# Side-chain swaps in a minibinder against histidyl-tRNA synthetase

The target was histidyl-tRNA synthetase from Thermomonosporaceae.

Target sequence: MSLVNGDQSADELHGPEKEPYVFLERLAMELNSQQRMRARTERTAGGAWVRVVNPKTGWFSERVKCYPDPLSGNVLCFWWEWGSKIGTADDVPGSAAVIARVLDPEPELSTGTVKTGDA

Starting binder: PTKEEMVEEIKLDIASTLFNIFSKIMAASMELLEENGGSEEDMDEAEEKFRQAFKKSLQEAFRIVDEIAAQ

Predicted structure:
């Protein structure tokens, strides 16, 4: 007998947006949508992160983690594996821009290649 | 921009520059390993060493920027 009663759907709490994994998934979706990086969330017993690689360089990926910043009232933030803060987790577009700036070192004018010959 | 914002911009530029350099050096090192018959384990070890060197380089450059900002 499964008694379920959700207490009136109060229960609509389907997606606790405060969970770090939800923010990591949003970050990966934003990074992929910009078509500069490839990103995938990974979740293991030891933790969760977004793994990001710039396909143009291809050899060196980086992990981005999500956990509270004790210096900012425990607000959830994204972090580089080396410990620097990227941005708050609720500012996914801003955080994605910082990630792309670091991992996509070509000029922002990547209009195909560097010089004029590609247009 | 505040001085903190300027320091953050400099650190982001450092990270971007060093990531690109280490990515290129690692790629060249992987080609050398492959030519010498290196195993997948050799490749993993090299990647870890380059990751450690990248992290140490970042830490030193950030320390210098922080010292300059504190004067």
């Amino acid at each position: 007998m499964s008694l379920v009663n959700g207490d009136q759907s109060a229960d609509e709490l389907h997606g606790p947006e405060k969970e770090p994994y939800v923010f990591l998934e949003r970050l990966a979706m934003e990074l992929n949508s910009q078509q500069r990086m490839r990103a995938r969330t990974e979740r293991t017993a030891g933790g969760a992160w977004v793994r990001v690689v710039n396909p143009k360089t291809g050899w060196f990926s980086e992990r981005v983690k999500c956990y509270p910043d004790p210096l900012s009232g425990n607000v959830l933030c994204f972090w580089w594996e080396w410990g620097s803060k990227i941005g708050t987790a609720d500012d996914v577009p801003g955080s994605a821009a910082v990630i792309a700036r670091v991992l996509d070192p070509e000029p922002e004018l990547s209009t195909g290649t560097v010089k004029t010959g590609d247009a | 921009p505040t001085k903190e914002e300027m320091v953050e911009e400099i650190k982001l530029d450092i990270a971007s520059t060093l990531f690109n350099i280490f990515s290129k050096i690692m790629a060249a090192s992987m080609e050398l390993l492959e030519e010498n018959g290196g195993s997948e384990e050799d490749m993993d070890e090299a990647e870890e060493k380059f990751r450690q060197a990248f992290k140490k380089s970042l830490q030193e450059a950030f320390r210098i920027v922080d010292e300059i900002a504190a004067q």

All structures and effects on binding described here were predicted by computer, not measured in a laboratory.

## D13→E and R51→T

The first variant combined D13→E in the binder's first helix with R51→T in its second, and was predicted to be harmful. Aspartate and glutamate at position 13 both merely grazed target R101. The binder's R51, however, had rested against target F60, hydrogen-bonded to the backbone of S61 and formed a salt bridge with E62. The short, neutral threonine only brushed F60, and binder S16 also lost its hydrogen bond to target V102. Threonine seemed the likelier culprit, though neither swap was tested alone. The starting design remained the current lead.

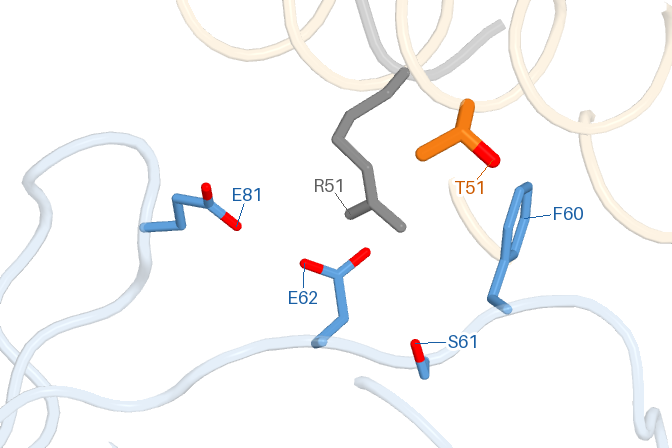
R51→T near target F60, S61, E62 and E81, with the old side chain in gray, the new one in orange and target residues in blue. In every panel, a dashed line is a polar contact in that particular model; the discussion ignores those that don't recur across predictions.

## S16→Q

S16→Q, in the first helix, was predicted to be harmless but no improvement. Serine had sat against target V102 and hydrogen-bonded to its backbone. The longer glutamine bonded to the backbone of target R101 instead, while touching R101, V102 and P105. One hydrogen bond apparently stood in for another, and serine was retained.

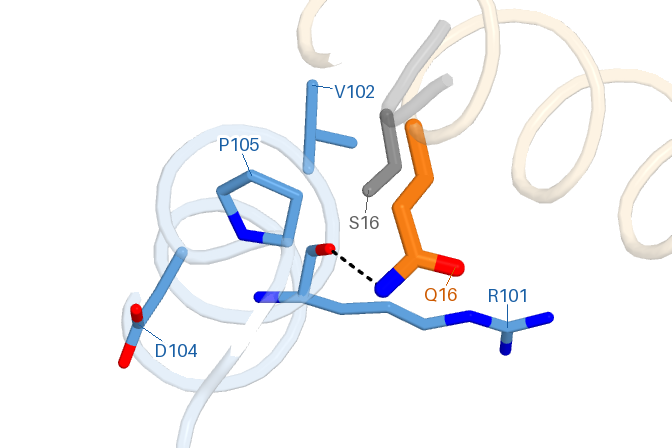
S16→Q beside target R101, V102, D104 and P105.

## S16→D and N20→I

Pairing S16→D with N20→I, one turn along the first helix, came out as harmful in the prediction. The binder's N20 had made no lasting contact with the target, and the variant could not be placed reliably, so there were no new contacts to explain the result. Charged aspartate cannot donate a side-chain hydrogen bond as serine does, which may have contributed.

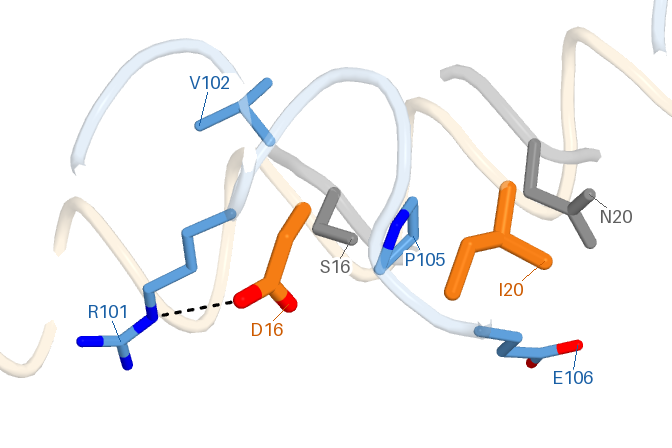
S16→D and N20→I with target R101, V102, P105 and E106.

## S16→I and N20→F

At the same positions, S16→I and N20→F were also predicted to be harmful. Both replaced polar side chains with larger hydrophobic ones, removing the serine that had bonded to target V102. The modelled arrangement was again too uncertain to show which swap mattered, and the starting design stayed in place.

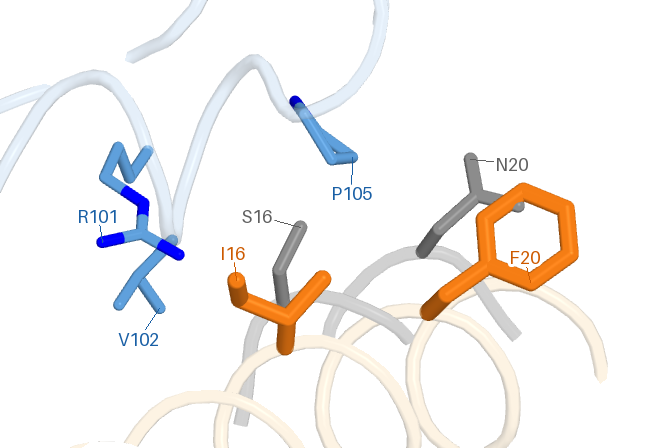
S16→I and N20→F near target R101, V102 and P105.

## F54→K

The single swap F54→K, in the second helix, was predicted to be very helpful. Phenylalanine had lain against target F60 and W82. Lysine kept the contact with F60 and added a salt bridge to target E62, while binder Q59 gained a hydrogen bond to the backbone of target W82.

Lysine probably suited this spot because its hydrocarbon stem can lie along an aromatic ring while its charged tip reaches a neighboring acid. This variant became the current lead.

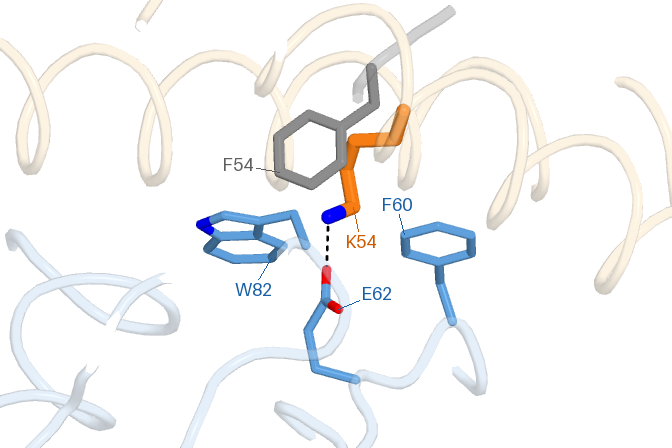
F54→K among target F60, E62 and W82.

## F50→I and K55→I

Two second-helix swaps, F50→I and K55→I, were together predicted to be helpful. Binder F50 had only skimmed target F60, whereas isoleucine settled against it. At position 55, isoleucine preserved lysine's contact with target W82 and also reached E81. A salt bridge appeared between binder E47 and the target's own R51. A closer fit around the aromatic residues plausibly helped, although the credit could not be divided. Both swaps were carried forward.

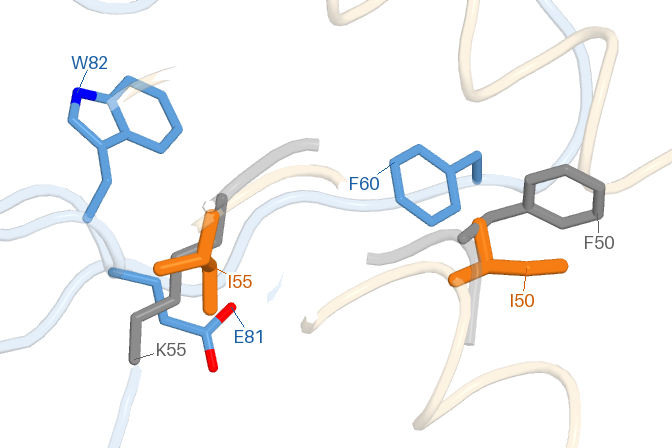
K55→I and F50→I with target F60, E81 and W82.

## K54→G

The prediction for K54→G was that it would be very harmful. In the current lead, this lysine touched target F60 and W82 and paired with E62. Glycine, lacking a side chain, kept none of that, and binder E47, I50 and R51 lost interactions too, though R51 gained contact with F60. Glycine's flexibility may also have loosened the second helix. Lysine stayed, its importance now supported by both its addition and its removal.

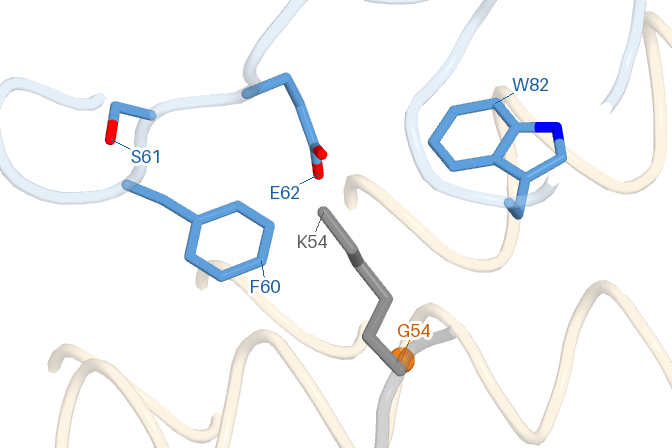
K54→G beside target F60, S61, E62 and W82.

## F19→R and M26→Y

In the first helix, F19→R with M26→Y was predicted to be helpful. Binder F19 had touched target T57, F60, E62 and L103. Arginine stayed against E62 and L103, formed a salt bridge with E62 and hydrogen-bonded to the backbone of F60. Tyrosine at position 26 leaned on target F60, as methionine had. Elsewhere, binder S23 met target F60, while binder A15 parted from target W82.

As at position 54, a positive side chain had replaced a phenylalanine near target E62. That suggested a shared cause, although tyrosine may have contributed. Both swaps entered the current lead.

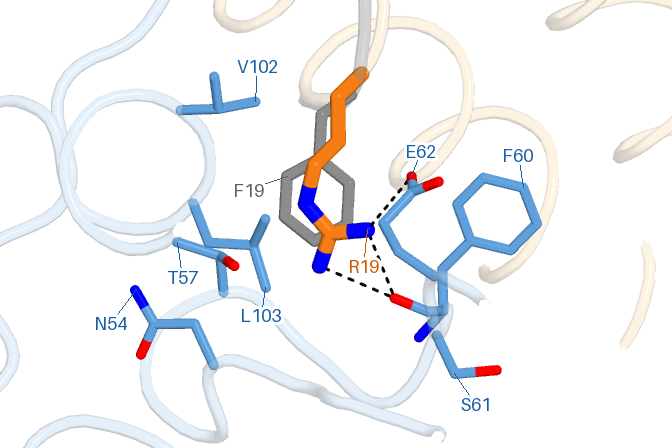
F19→R with surrounding target residues, including T57, F60, E62 and L103.

## E9→I and R51→E

A variant carrying E9→I in the first helix and R51→E in the second was predicted to be harmful. Isoleucine gave up the salt bridge from binder E9 to target R101, leaving only a glancing contact. Binder R51 had by now paired with target E81 while lying against the similarly charged R63. Glutamate lost that pairing and put negative charge near target E62. Either the missing bridges or the new repulsion could have been responsible, and neither swap was kept.

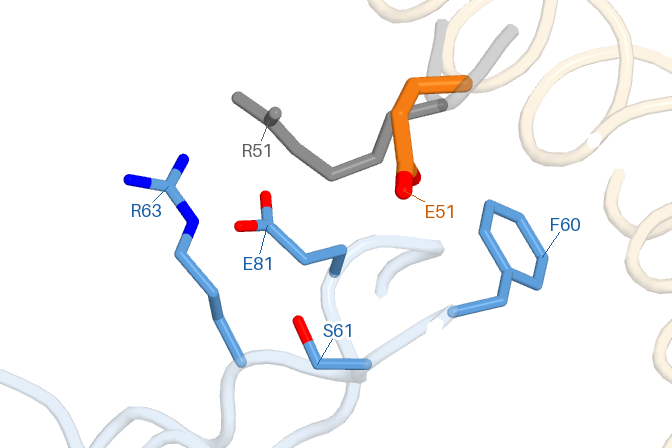
R51→E near target F60, S61, R63 and E81.

## Y26→E

On its own, Y26→E was harmless in the prediction, leaving expected binding about level. Glutamate rested against target F60 just as tyrosine had, so this first-helix position apparently did not need a ring. That pointed indirectly to R19 as the main source of the earlier paired gain. The current lead kept tyrosine.

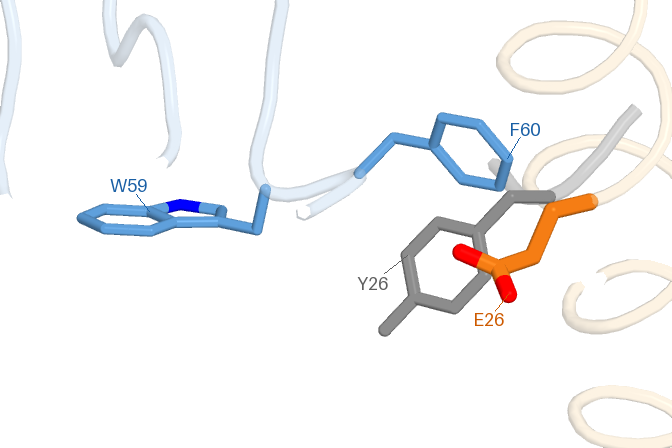
Y26→E beside target W59 and F60.

## F22→V and Q59→T

Shortening a side chain on each helix, through F22→V and Q59→T, was predicted to be neutral. Valine maintained phenylalanine's contact with target F60. Threonine lost glutamine's hydrogen bond to the backbone of target W82 and scarcely reached that residue. Binder A15, Y26 and R51 gained contacts with the target's aromatic residues, while binder R19 and S23 lost some contact. These shifts may have balanced out, and the swaps were not adopted.

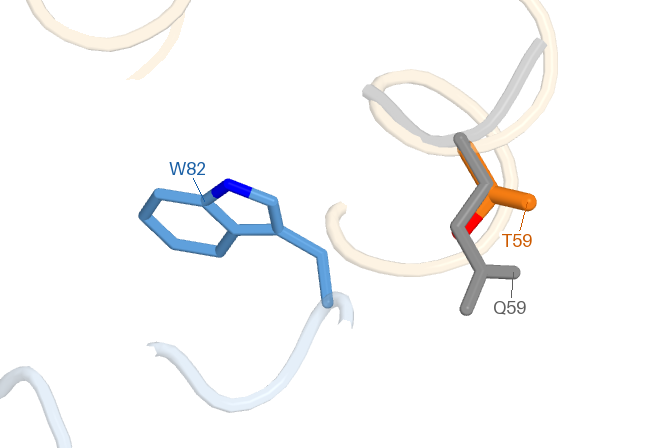
Q59→T next to target W82.

## F22→Q

F22→Q was predicted to be harmful. Unlike phenylalanine or valine, glutamine made no sustained contact with target F60, and neighboring binder S23 lost touch with it too. New contacts from binder Y26, E47 and R51 evidently did not compensate. Position 22 seemed to need hydrophobic character more than size, and phenylalanine stayed.

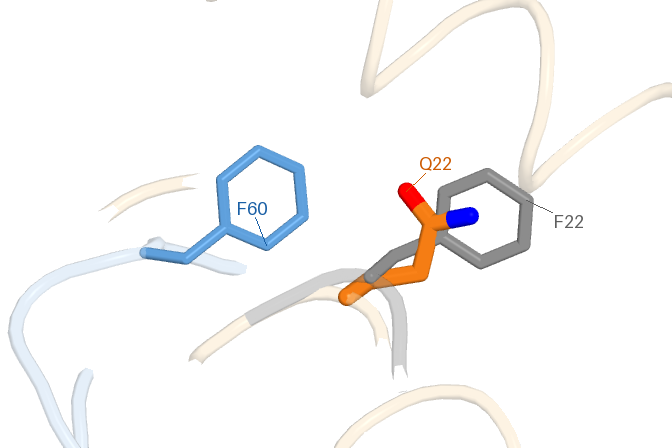
F22→Q next to target F60.

## Q59→I

In the second helix, Q59→I registered as harmless, with no predicted gain. Isoleucine remained against target W82 but could not reproduce glutamine's hydrogen bond to its backbone. Meanwhile, target F60 gained contact with binder R51 and lost it with binder F22. Together with the threonine variant, this suggested that the hydrogen bond was dispensable. The current lead was unchanged.

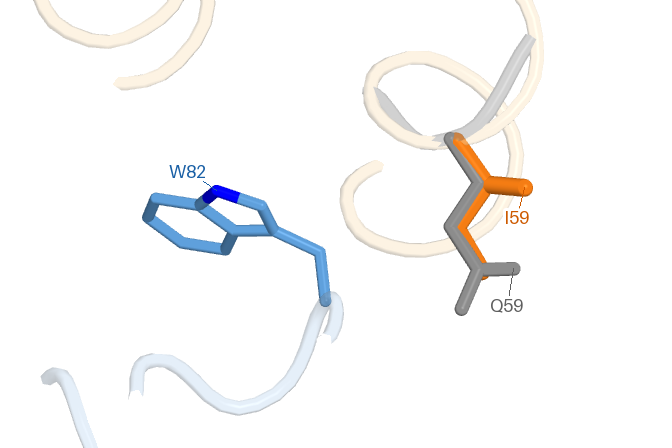
Q59→I alongside target W82.

## R19→E and F62→M

Combining R19→E in the first helix with F62→M in the second was predicted to be harmful. Glutamate still touched target E62 and L103, but it faced E62 with a like charge and lacked arginine's bond to the F60 backbone. Methionine only brushed target W82 and S84, where binder F62 had sat against W82. Binder K54 and Q59 also lost interactions with that tryptophan. Charge repulsion and a looser fit were both plausible causes, and the pair was dropped.

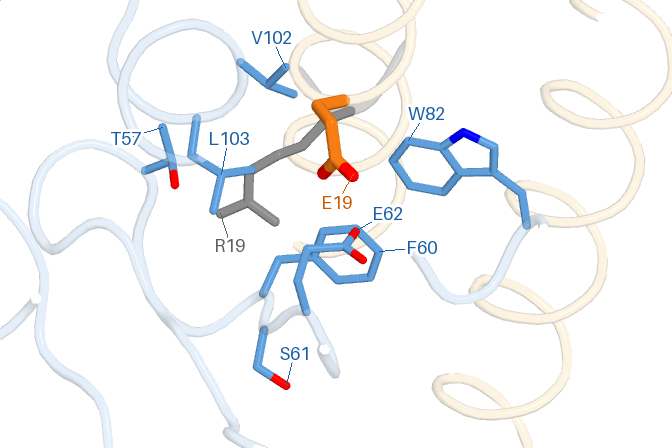
R19→E amid target residues including F60, E62, W82 and L103.

## S16→F and R19→Q

The first-helix swaps S16→F and R19→Q were predicted to be severely harmful. Phenylalanine touched target V102 and P105 but lost serine's backbone hydrogen bond. Glutamine retained only the contact with target L103, giving up both the E62 salt bridge and the bond to the F60 backbone. Removing polar anchors on adjacent helical turns may explain the size of the loss, despite new contacts from binder Y26, E47 and R51. Neither swap went forward.

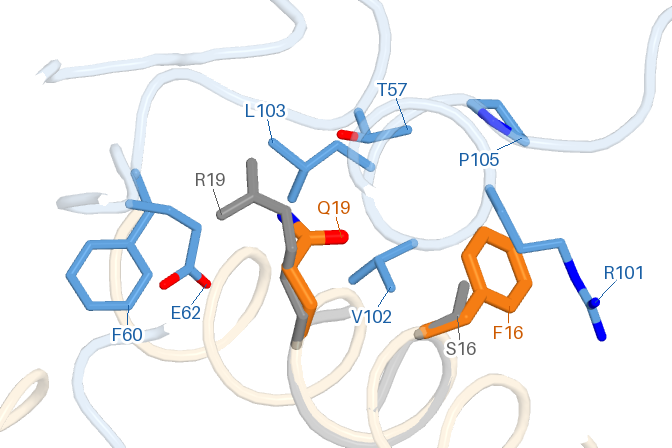
R19→Q and S16→F with target residues including F60, E62, V102, L103 and P105.

## R51→M

The binder's R51→M swap was predicted to be harmless, with little net effect. It removed both the salt bridge to target E81 and the like-charge approach to target R63. Methionine lay against target F60 instead, and binder A15 regained contact with target W82. Losing an attraction and a repulsion together may have evened things out. Arginine was retained.

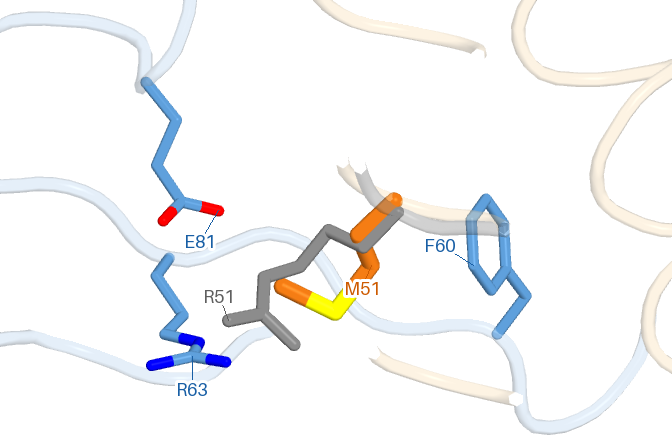
R51→M near target F60, R63 and E81.

## Y26→F and R51→K

The conservative swaps Y26→F and R51→K were predicted to be neutral. Phenylalanine touched target W59 as well as F60. Lysine exchanged the bridge to target E81 for contact with F60 and hydrogen bonding to S61, but sat near the target's positively charged R51 and R63. The added contacts brought no overall advantage, so the current lead stood.

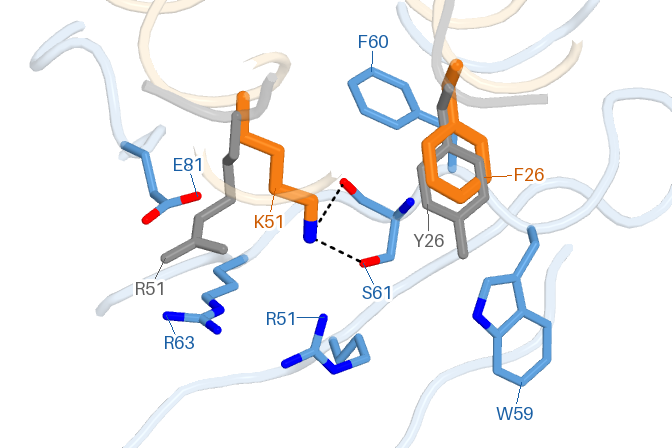
Binder swaps R51→K and Y26→F with target R51, W59, F60, S61, R63 and E81.

## The resulting design

The best design carried F19→R, M26→Y, F50→I, F54→K and K55→I. It was predicted to bind far better than the starting design, and its interface was modelled with confidence.

Final binder: PTKEEMVEEIKLDIASTLRNIFSKIYAASMELLEENGGSEEDMDEAEEKIRQAKIKSLQEAFRIVDEIAAQ

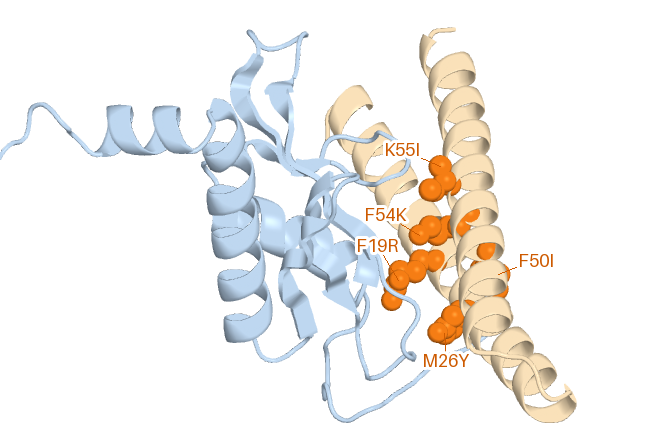
The whole complex, with the target in pale blue, the binder in pale orange and side chains that differ from the start as orange spheres.

## What this target wants from a binder

The predictions most clearly favored long, positive side chains at binder positions 19 and 54. Arginine and lysine there paired with target E62 while lying against nearby hydrophobic residues. The evidence was strongest for K54, which was tested through single swaps, whereas position 19 always changed alongside another.

Around those charges, the predictions favored hydrophobic cover for target F60 from binder positions 22 and 50, and for target W82 from positions 55, 58 and 62. Along the first helix, the best design met target R101 with acidic E9 and D13 and nonpolar L12, and target V102 with small A15 and S16. Position 16 appeared to prefer a hydrogen-bond donor, either serine or glutamine.

Binder positions 26 and 59 were tolerant, and position 51 accepted methionine or lysine. The predictions disfavored variants that put acids near target E62, removed the positive charge at 19 or 54, or placed polar glutamine at 22. Variants with aspartate or bulky hydrophobic residues at 16, isoleucine at 9 or threonine at 51 also fared worse, although each carried a second swap that may have shared the blame.